The target is a GCN5-related N-acetyltransferase from Micrococcales, a member of an enzyme family that typically transfers acetyl groups from acetyl-CoA. The site spans an exposed, proline-containing loop, a neighboring patch formed by a second loop and the end of a helix, and a region rich in aromatic side chains.

Target sequence, possibly one domain of the protein: MTSANIIVRQPAEGDASTLADIQISAWRAAYRGVMTEEYLDAMDSERYAEGWARNIANPKPGTSHLVAESGSQVVGFCILGPATGDSDTALGQLYAINVHPQWWDKGAGSALFAAAEEKLVALGYDRAFLWVEANNKRAIDFYTKRGWLDDGGTMQDTRFDPPVSERRHSREMK

The starting design is a 69-residue minibinder with two helices and an acidic tail: SKLTEEEIDEIYRFFNMLDDMLEEFQEEYGEDDEDVKEFAFLLRALAVYLNRFIAANGGDDDDDDDDFF

Co-folded model of the target and the binder:
Amino acid sequence: MTSANIIVRQPAEGDASTLADIQISAWRAAYRGVMTEEYLDAMDSERYAEGWARNIANPKPGTSHLVAESGSQVVGFCILGPATGDSDTALGQLYAINVHPQWWDKGAGSALFAAAEEKLVALGYDRAFLWVEANNKRAIDFYTKRGWLDDGGTMQDTRFDPPVSERRHSREMK
Amino acid sequence: SKLTEEEIDEIYRFFNMLDDMLEEFQEEYGEDDEDVKEFAFLLRALAVYLNRFIAANGGDDDDDDDDFF
Repeated sequence: MTSANIIVRQPAEGDASTLADIQISAWRAAYRGVMTEEYLDAMDSERYAEGWARNIANPKPGTSHLVAESGSQVVGFCILGPATGDSDTALGQLYAINVHPQWWDKGAGSALFAAAEEKLVALGYDRAFLWVEANNKRAIDFYTKRGWLDDGGTMQDTRFDPPVSERRHSREMK
Repeated sequence: SKLTEEEIDEIYRFFNMLDDMLEEFQEEYGEDDEDVKEFAFLLRALAVYLNRFIAANGGDDDDDDDDFF
């Protein structure tokens, strides 16, 4: 209904606790039934907010954060930068894109993704990739529609038990 | 680990000052300016190096927040 009013900006110091809430809420929605209820229920909002505050104030080299607002409400974020585990300086990566579950399907994800693509181009990357859980059809369809295609890369994400299969999707940026 | 938390923070700050300078140059001279593109390339290469250096020599777990997707 009001998805046309999404603004994407750099994070501000005051965003940290809201970003933590979005991260926790999105994780709980995405991984209910994959991770234990004990792990999901133990996620500590204050600890995650402290992490966000540090990352906003002093990001890792080459890492960019973007925030989506609807009105004055922060509703999503994305994180991007150099390819992890790869020395190719022409290769960028979208590390994360999350929207609060209450704001899904209202344009925030599309706005964040478009801004992330623009930022990757401005930073000079020729190509970029992301990792997506192999059974996350909704996310895969979202990325594929935007030209980020399965390139054959795979990994096992051992942060989960059992490990989660990830597939790599990638795109030429220019 | 070889690097202290303060040393890692200092490396991050130093890089981010250079990144701010690149952004200013891009706004003033354009992203397609040859000198600006060369600076952007050198900063991407430096970021790759510094992240690998810190990962190999840094502290435990506050920089390895892998909860994002």

Every structure and binding outcome here is computed, and none has been measured.

In the starting model, the binder's first helix follows the target's Asn58–Gly62 loop, using Asp9, Tyr12, Arg13, Phe15 and Asn16. Its second helix sets Ala47, Leu50 and Asn51 against target Pro61, while binder Arg44 and Val48 reach the patch around target Ser87, Thr89 and Leu123. The binder's last residues, Phe68 and Phe69, lie in the aromatic region.

The first variant is Asp62→Phe, at a position in the binder's tail that has no stable contact with the target. The predicted binding call is essentially no change, and the starting design is kept. Phenylalanine finds no lasting partner either, so trading a charge for a ring here seems to matter little to the interface.

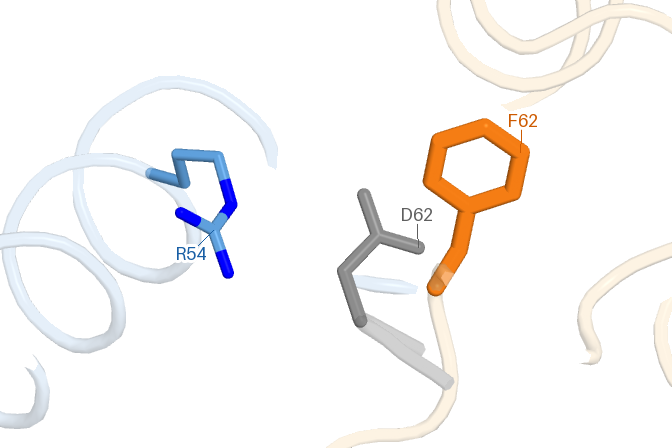
Asp62→Phe is shown with target Arg54, with the old side chain in gray, the new one in orange and the target in blue. In every panel, a dashed line is a polar contact in that particular model; the description keeps to bonds found in a majority of the models.

Glu31→Ile/Asn51→Leu replaces two polar binder residues. Glu31, in the loop between the helices, rests against target Ala122, while Asn51 lies against target Pro61 and hydrogen-bonds to its backbone. The change sharply decreases predicted affinity and is dropped. The variant cannot be placed on the target with confidence, so its contacts are unknown. Leucine cannot make asparagine's side-chain hydrogen bond, which may contribute, but either substitution could be responsible.

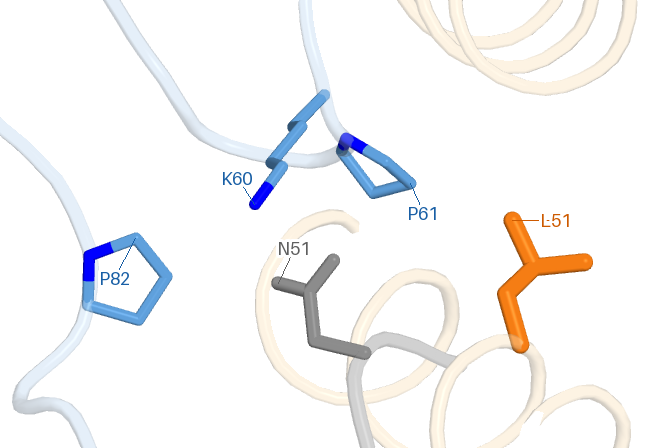
Asn51→Leu is shown with target Lys60, Pro61 and Pro82, with the variant overlaid on the earlier design's pose.

In Arg13→Asn/Ala45→Leu, the original arginine uses its backbone to hydrogen-bond to target Asn58, and the alanine only grazes target Thr89. This binder is predicted to bind far more weakly than the starting design. Asn13 keeps the backbone bond and Leu45 sits against Thr89, so the contacts do not explain the loss. Asparagine favors helices less than arginine does, and leucine needs more room than alanine, but neither effect is isolated.

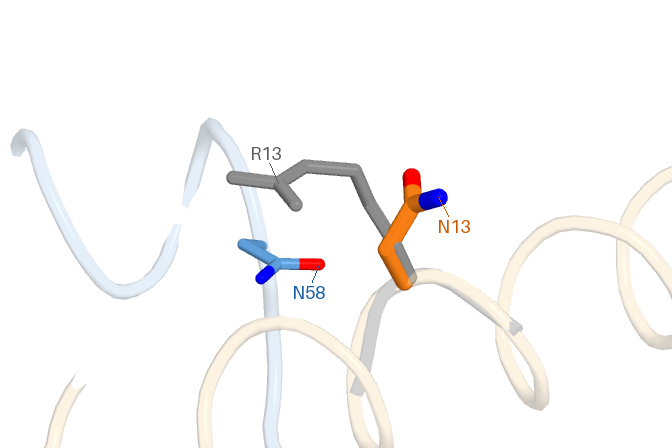
Arg13→Asn is shown beside target Asn58.

Phe68→Val shrinks a tail residue that lies against target Gln23 and Trp52. Against the starting design, modelled binding is roughly a tie, and the substitution is not kept. Valine holds no steady contact, and the binder's neighboring Phe69 loses target Trp27. Since these contacts go at little cost, this arrangement of the tail probably contributes little.

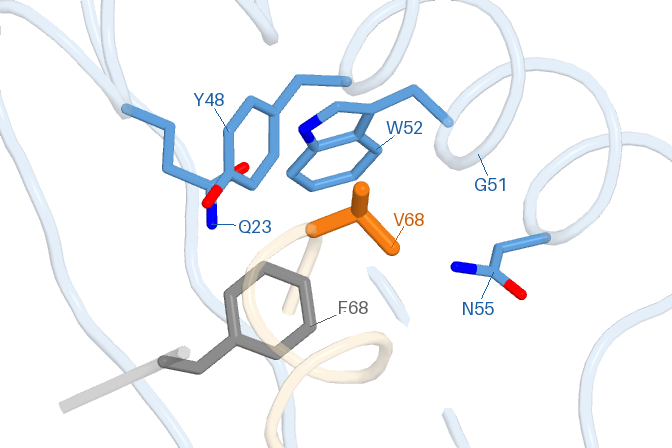
Phe68→Val is shown with target Gln23, Trp52 and Asn55, with the old binder overlaid on the new pose.

Phe15→His alters a first-helix ring that covers target Pro61 and Gly62. The computed binding call is no real change, so phenylalanine stays. Histidine still meets Pro61 and adds a hydrogen bond to the backbone of Gly62. That bond may make up for the smaller, more polar ring without offering anything beyond it.

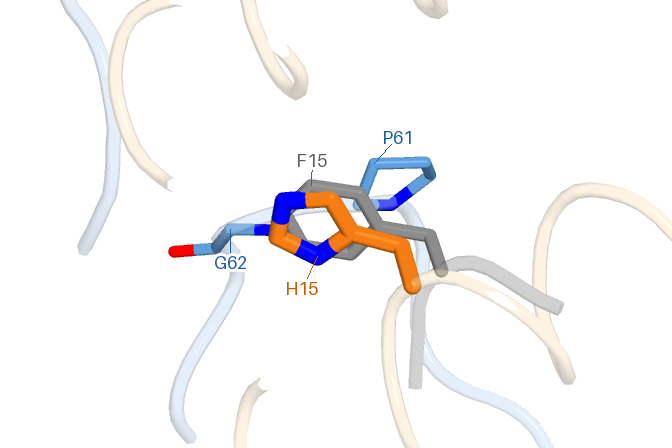
Phe15→His is shown with target Pro61 and Gly62.

Arg44→Ser shortens a second-helix residue that hydrogen-bonds to the backbones of target Thr89 and Leu123 and leans on Gly124 and Tyr125. The change leaves predicted affinity about where it was and is not adopted. Serine retains the Leu123 bond and the Tyr125 contact, while binder Ala40 and Ala45 now settle against target Leu123 and Thr89, respectively. Closer packing by these neighbors may offset the loss of arginine's reach.

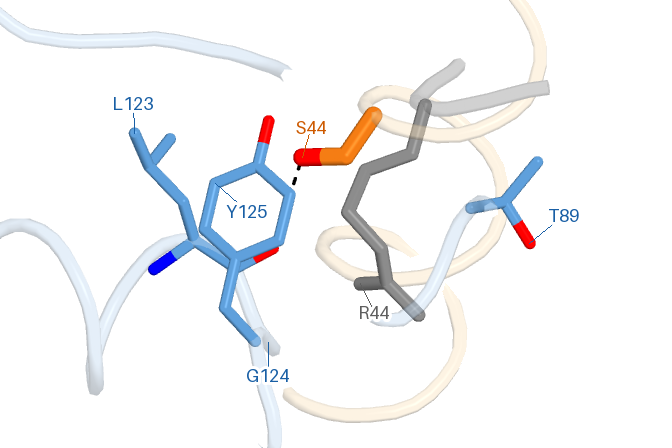
Arg44→Ser is shown among target Thr89, Leu123, Gly124 and Tyr125.

Phe15→Arg/Phe69→Lys puts positive charges in place of two binder rings, the first on target Pro61 and Gly62, the second on target Trp27, Tyr31 and Arg159. The variant is expected to bind much more weakly than the starting design. Arg15 keeps only Pro61. Lys69 forms salt bridges with target Asp157 and Glu166, contacts Phe160 and bonds through its backbone to Asn98, but it also sits near the like charge of target Arg159. The new polar contacts apparently fail to repay the lost aromatic packing, though the cost cannot be assigned to one position.

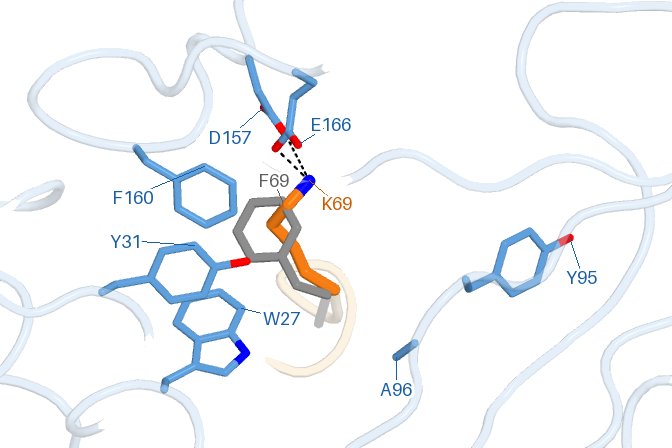
Phe69→Lys is shown with target Trp27, Tyr31, Asp157, Phe160 and Glu166.

Gly58→Ala/Asp63→Leu changes two binder residues beyond the second helix, neither in regular contact with the target. The predicted comparison with the starting design is about even, and neither substitution is retained. Both new side chains remain unengaged. Binder Asp64 gains a salt bridge to target Arg54, but an ion pair from a presumably mobile tail may be worth little.

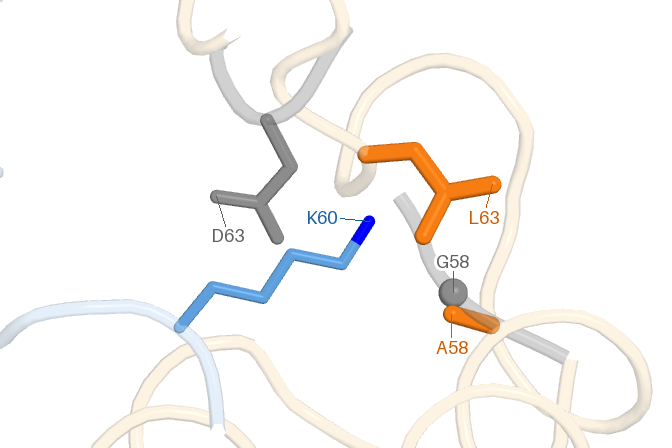
Gly58→Ala and Asp63→Leu are shown with target Lys60.

Tyr12→Asp/Phe68→Thr removes the binder ring that lies along target Asn58, Pro59, Lys60 and Pro61, together with the tail ring on target Gln23 and Trp52. The predicted binding call is a large loss. Asp12 hardly reaches the loop, Thr68 only brushes target Tyr95 and Arg159, and binder Phe69 leaves target Trp27. Because the similarly sized valine is tolerated at position 68, losing Tyr12 is the likelier cause. A short, charged side chain is a poor replacement for a broad ring spread over a loop.

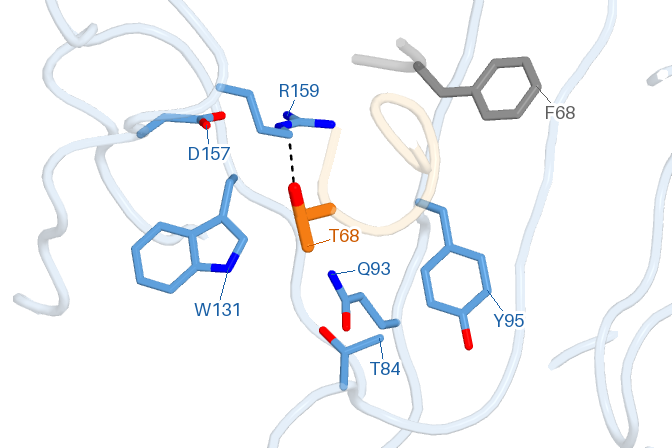
Phe68→Thr is shown with target Tyr95, Trp131 and Arg159, with the old binder overlaid on the new pose.

Phe15→Tyr/Phe69→Tyr adds a hydroxyl to the binder ring on target Pro61 and Gly62, and another to the ring on target Trp27, Tyr31 and Arg159. The change does not appreciably alter computed affinity, so the starting design stands. Tyr15 preserves both loop contacts, Tyr69 keeps only Trp27, and binder Phe68 loses target Gln23. Compared with the charged pair at the same positions, this suggests that aromatic character matters at one or both.

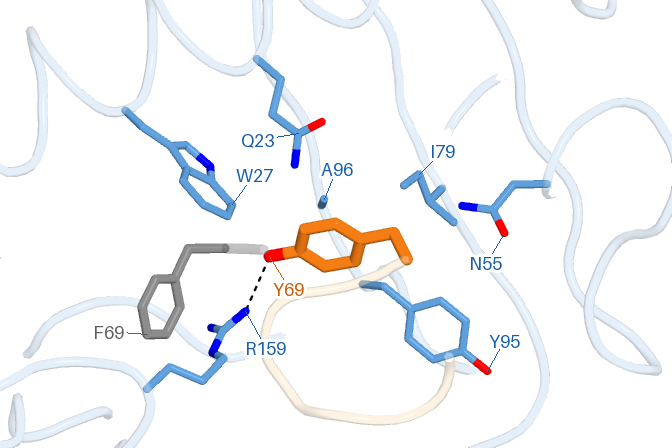
Phe69→Tyr is shown with target Gln23, Trp27 and Arg159, with the old binder overlaid on the new pose.

Ala40→Arg lengthens a second-helix residue that only just reaches target Leu123. This binder is predicted to bind more strongly than the starting design and becomes the best design so far. Arg40 lies against Leu123 and hydrogen-bonds to the backbone of target Ala122, while binder Glu31 gives up its contact with that alanine. Both target residues sit at the end of a helix, where backbone carbonyls are often free to accept hydrogen bonds. Arginine probably suits the spot by combining a long stem for packing with a positively charged donor at its tip.

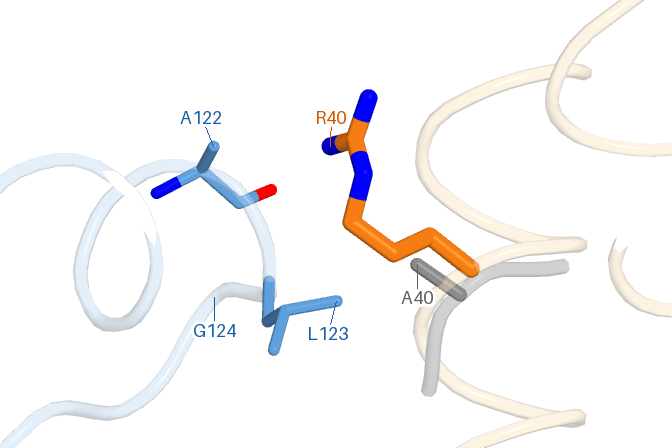
Ala40→Arg is shown with target Ala122, Leu123 and Gly124.

With Arg40 in place, Tyr12→Phe/Leu50→Lys takes the hydroxyl off the binder ring along target Asn58–Pro61 and puts a charge where leucine meets Pro61. In predicted binding, the advantage goes to the best design so far by a wide margin. No reliable pose emerges from which to read contacts. Lysine at a nonpolar contact is the more drastic chemical change, but a role for the tyrosine hydroxyl cannot be excluded.

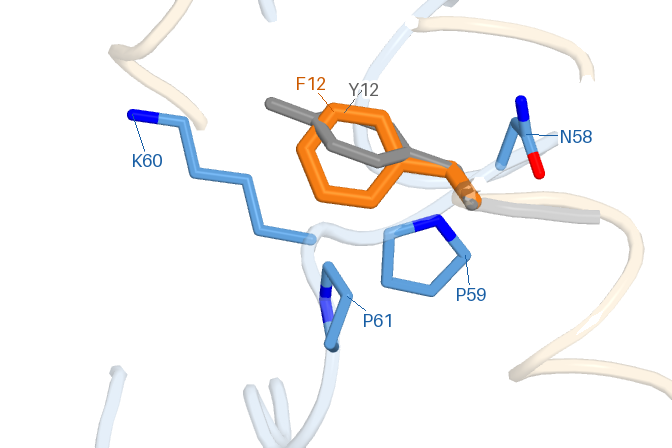
Tyr12→Phe is shown with target Asn58, Pro59, Lys60 and Pro61, with the variant overlaid on the earlier design's pose.

Arg52→Asn/Asp65→Gln neutralizes two binder residues, one on the second helix skimming target Ser87 and one in the tail skimming target Arg159. The modelled binding call is little or no change, and the pair is set aside. Asn52 grazes target Asp86, Gln65 rests on target Gly51, and binder Asn51 picks up target Lys60. These look like exchanges among peripheral contacts of modest value.

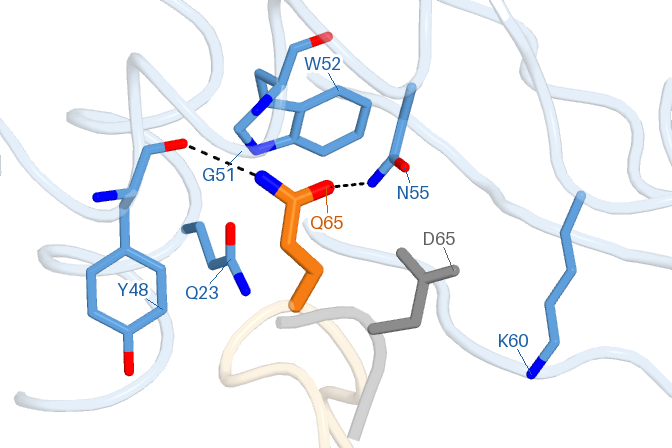
Asp65→Gln is shown with target Gly51, Trp52 and Asn55.

Phe41→Leu/Phe68→Leu replaces two lightly engaged binder rings. In the best design so far, Phe41 on the second helix has a glancing contact with target Thr89, as Phe68 does with target Tyr95 and Ala96. Predicted affinity is about unchanged, and both rings stay. The pose shifts, Leu41 remains marginal at Thr89, Leu68 has no consistent partner, and binder Arg44 gains a hydrogen bond to the backbone of target Gly124. Neither ring appears essential in this setting.

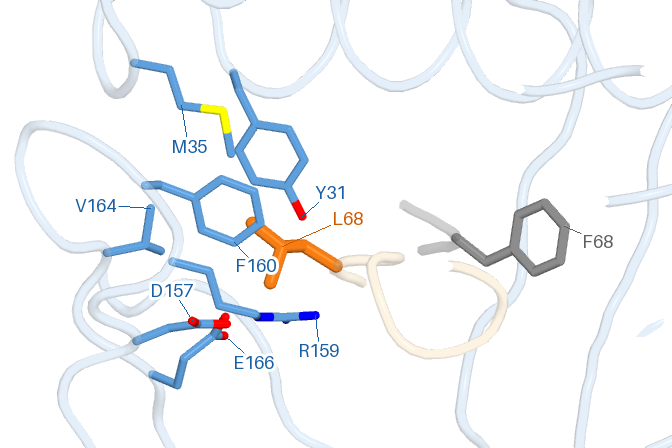
Phe68→Leu is shown with target Tyr31, Arg159 and Phe160, with the old binder overlaid on the new pose.

Arg40→Leu/Asn51→Trp exchanges two binder residues that hydrogen-bond to the target backbone, at Ala122 and Pro61 respectively. The variant is computed to bind about as strongly as the best design so far, which is retained. Leu40 keeps the packing against target Leu123 but loses the Ala122 bond. Trp51 preserves the Pro61 bond and spreads over target Lys60, Thr63, Pro82, Thr84 and Tyr95, while binder Tyr12 loses target Pro59. A gain from tryptophan could be cancelling a loss at position 40, although neither substitution is tested alone.

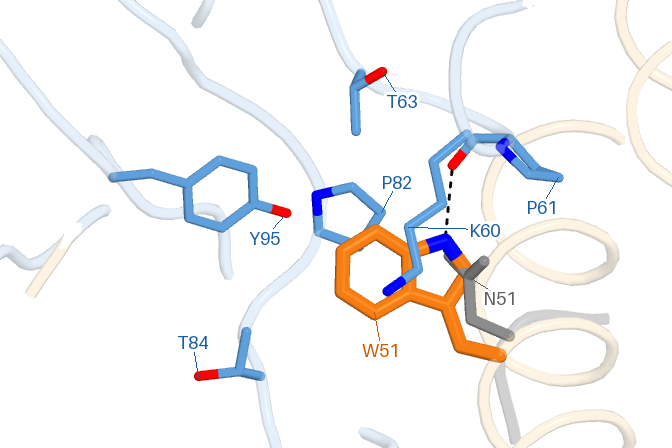
Asn51→Trp is shown among target Lys60, Pro61, Thr63, Pro82, Thr84 and Tyr95.

Val48→Ile/Phe68→Tyr enlarges a second-helix residue that now rests on target Ser87 and Thr89, and adds a hydroxyl to the tail ring that skims target Tyr95 and Ala96. The predicted advantage goes to the variant, which becomes the best design so far. Ile48 keeps the same partners, Tyr68 lies against target Ile79 and Ala96, and binder Phe41 closes onto Thr89. A fuller fit against the Thr89 loop, better seating of the tail on the target's strands, or both could account for the gain.

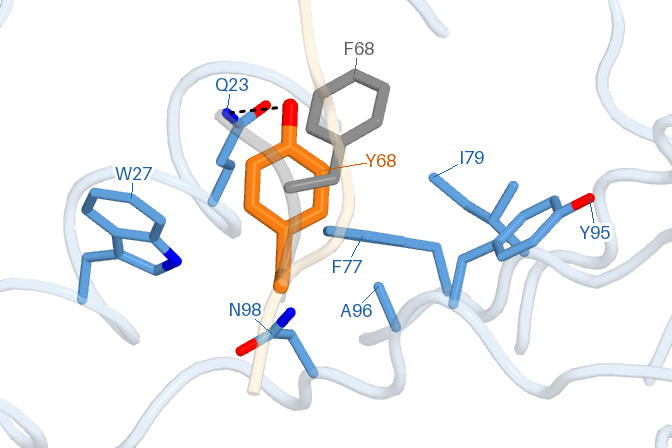
Phe68→Tyr is shown with target Phe77, Ile79, Tyr95, Ala96 and Asn98.

Asn51→Leu is made alone on this design, where the binder's asparagine still touches target Pro61 and hydrogen-bonds to its backbone. The predicted binding call is a loss, so asparagine stays. Leucine keeps the packing but not the bond, and a new contact between binder Ile48 and target Pro82 does not compensate. Both variants with leucine here fare worse, whereas the one with tryptophan keeps the bond and holds level, which suggests that this position needs a hydrogen-bond donor.

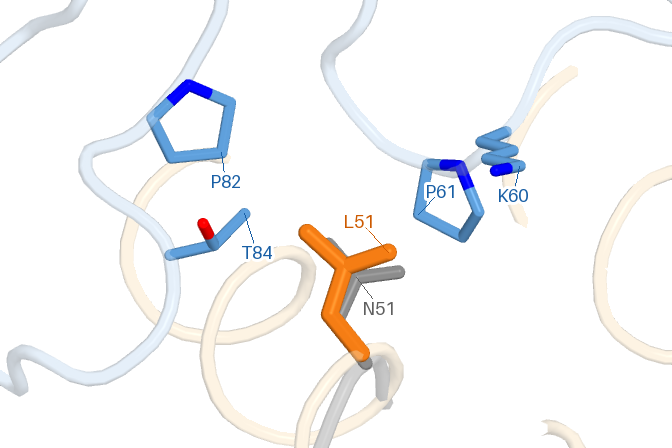
Asn51→Leu is shown with target Lys60, Pro61, Pro82 and Thr84.

Leu50→Tyr places an aromatic ring where the binder's leucine rests on target Pro61. The change decreases expected affinity relative to the best design so far and is not kept. Tyrosine still meets Pro61, so the contacts alone give no explanation. Together with the loss in the variant carrying lysine here, the result suggests a preference for a compact, nonpolar side chain.

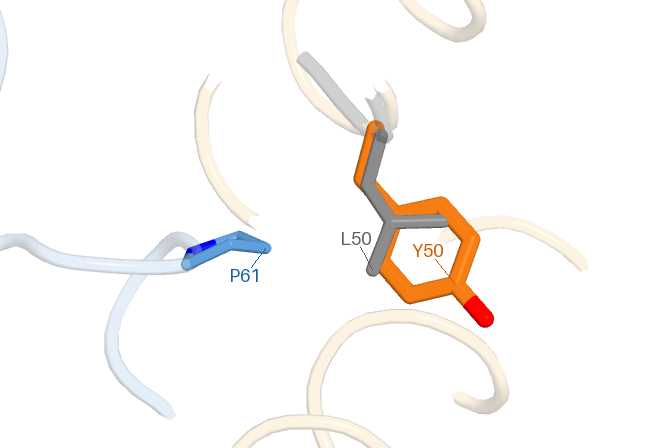
Leu50→Tyr is shown beside target Pro61.

The best design overall carries Ala40→Arg/Val48→Ile/Phe68→Tyr. It is predicted to bind better than the starting design, and its interface is modelled with confidence.

Final sequence: SKLTEEEIDEIYRFFNMLDDMLEEFQEEYGEDDEDVKEFRFLLRALAIYLNRFIAANGGDDDDDDDDYF

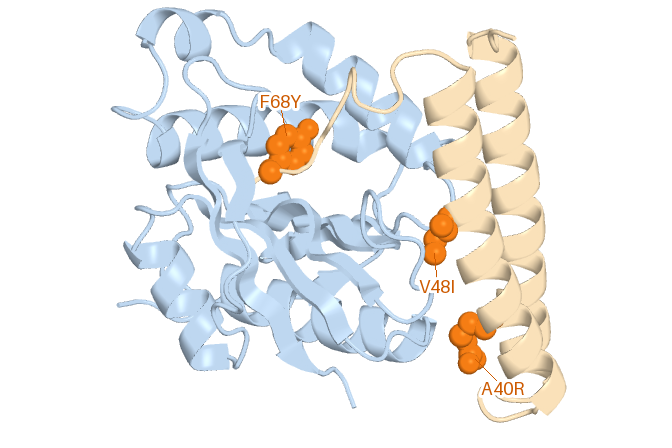
The final complex is shown with the target in pale blue, the binder in pale orange and the side chains of Ala40→Arg/Val48→Ile/Phe68→Tyr as orange spheres.

The predictions favor a binder that surrounds the target's Asn58–Gly62 loop, especially Pro61, with close packing and hydrogen bonds to its backbone. On the binder, that means tyrosine at 12, a ring at 15 (phenylalanine, histidine or tyrosine), leucine at 50 and a donor such as asparagine at 51. The case for Tyr12 rests on paired substitutions. Binder Asn16 and Ala47 also engage this loop, and the final model has salt bridges from binder Glu5 and Asp9 to target Arg54 and from binder Asp61 to target Lys60, although none of these positions is varied.

The predicted gains come from outside that loop. Arginine at binder position 40, reaching the helix end at target Ala122 and Leu123, is the only substitution that improves the design alone. Isoleucine at 48, against target Ser87 and Thr89, and tyrosine at 68, against target Ile79 and Ala96, are favored as a pair. Binder position 44 accepts serine as well as arginine, and the substitutions tried in the acidic stretch of the tail make little difference.

The models argue against removing the donor at binder position 51 or putting tyrosine at 50. Less directly, they disfavor the charged replacements tried at 12, 15, 50 and 69, and the combination Arg13→Asn/Ala45→Leu. New contacts alone are a poor guide, since several variants gain them with no predicted benefit. What fares best is keeping the fit around target Pro61 intact while extending the binder's hold on the surfaces beside it.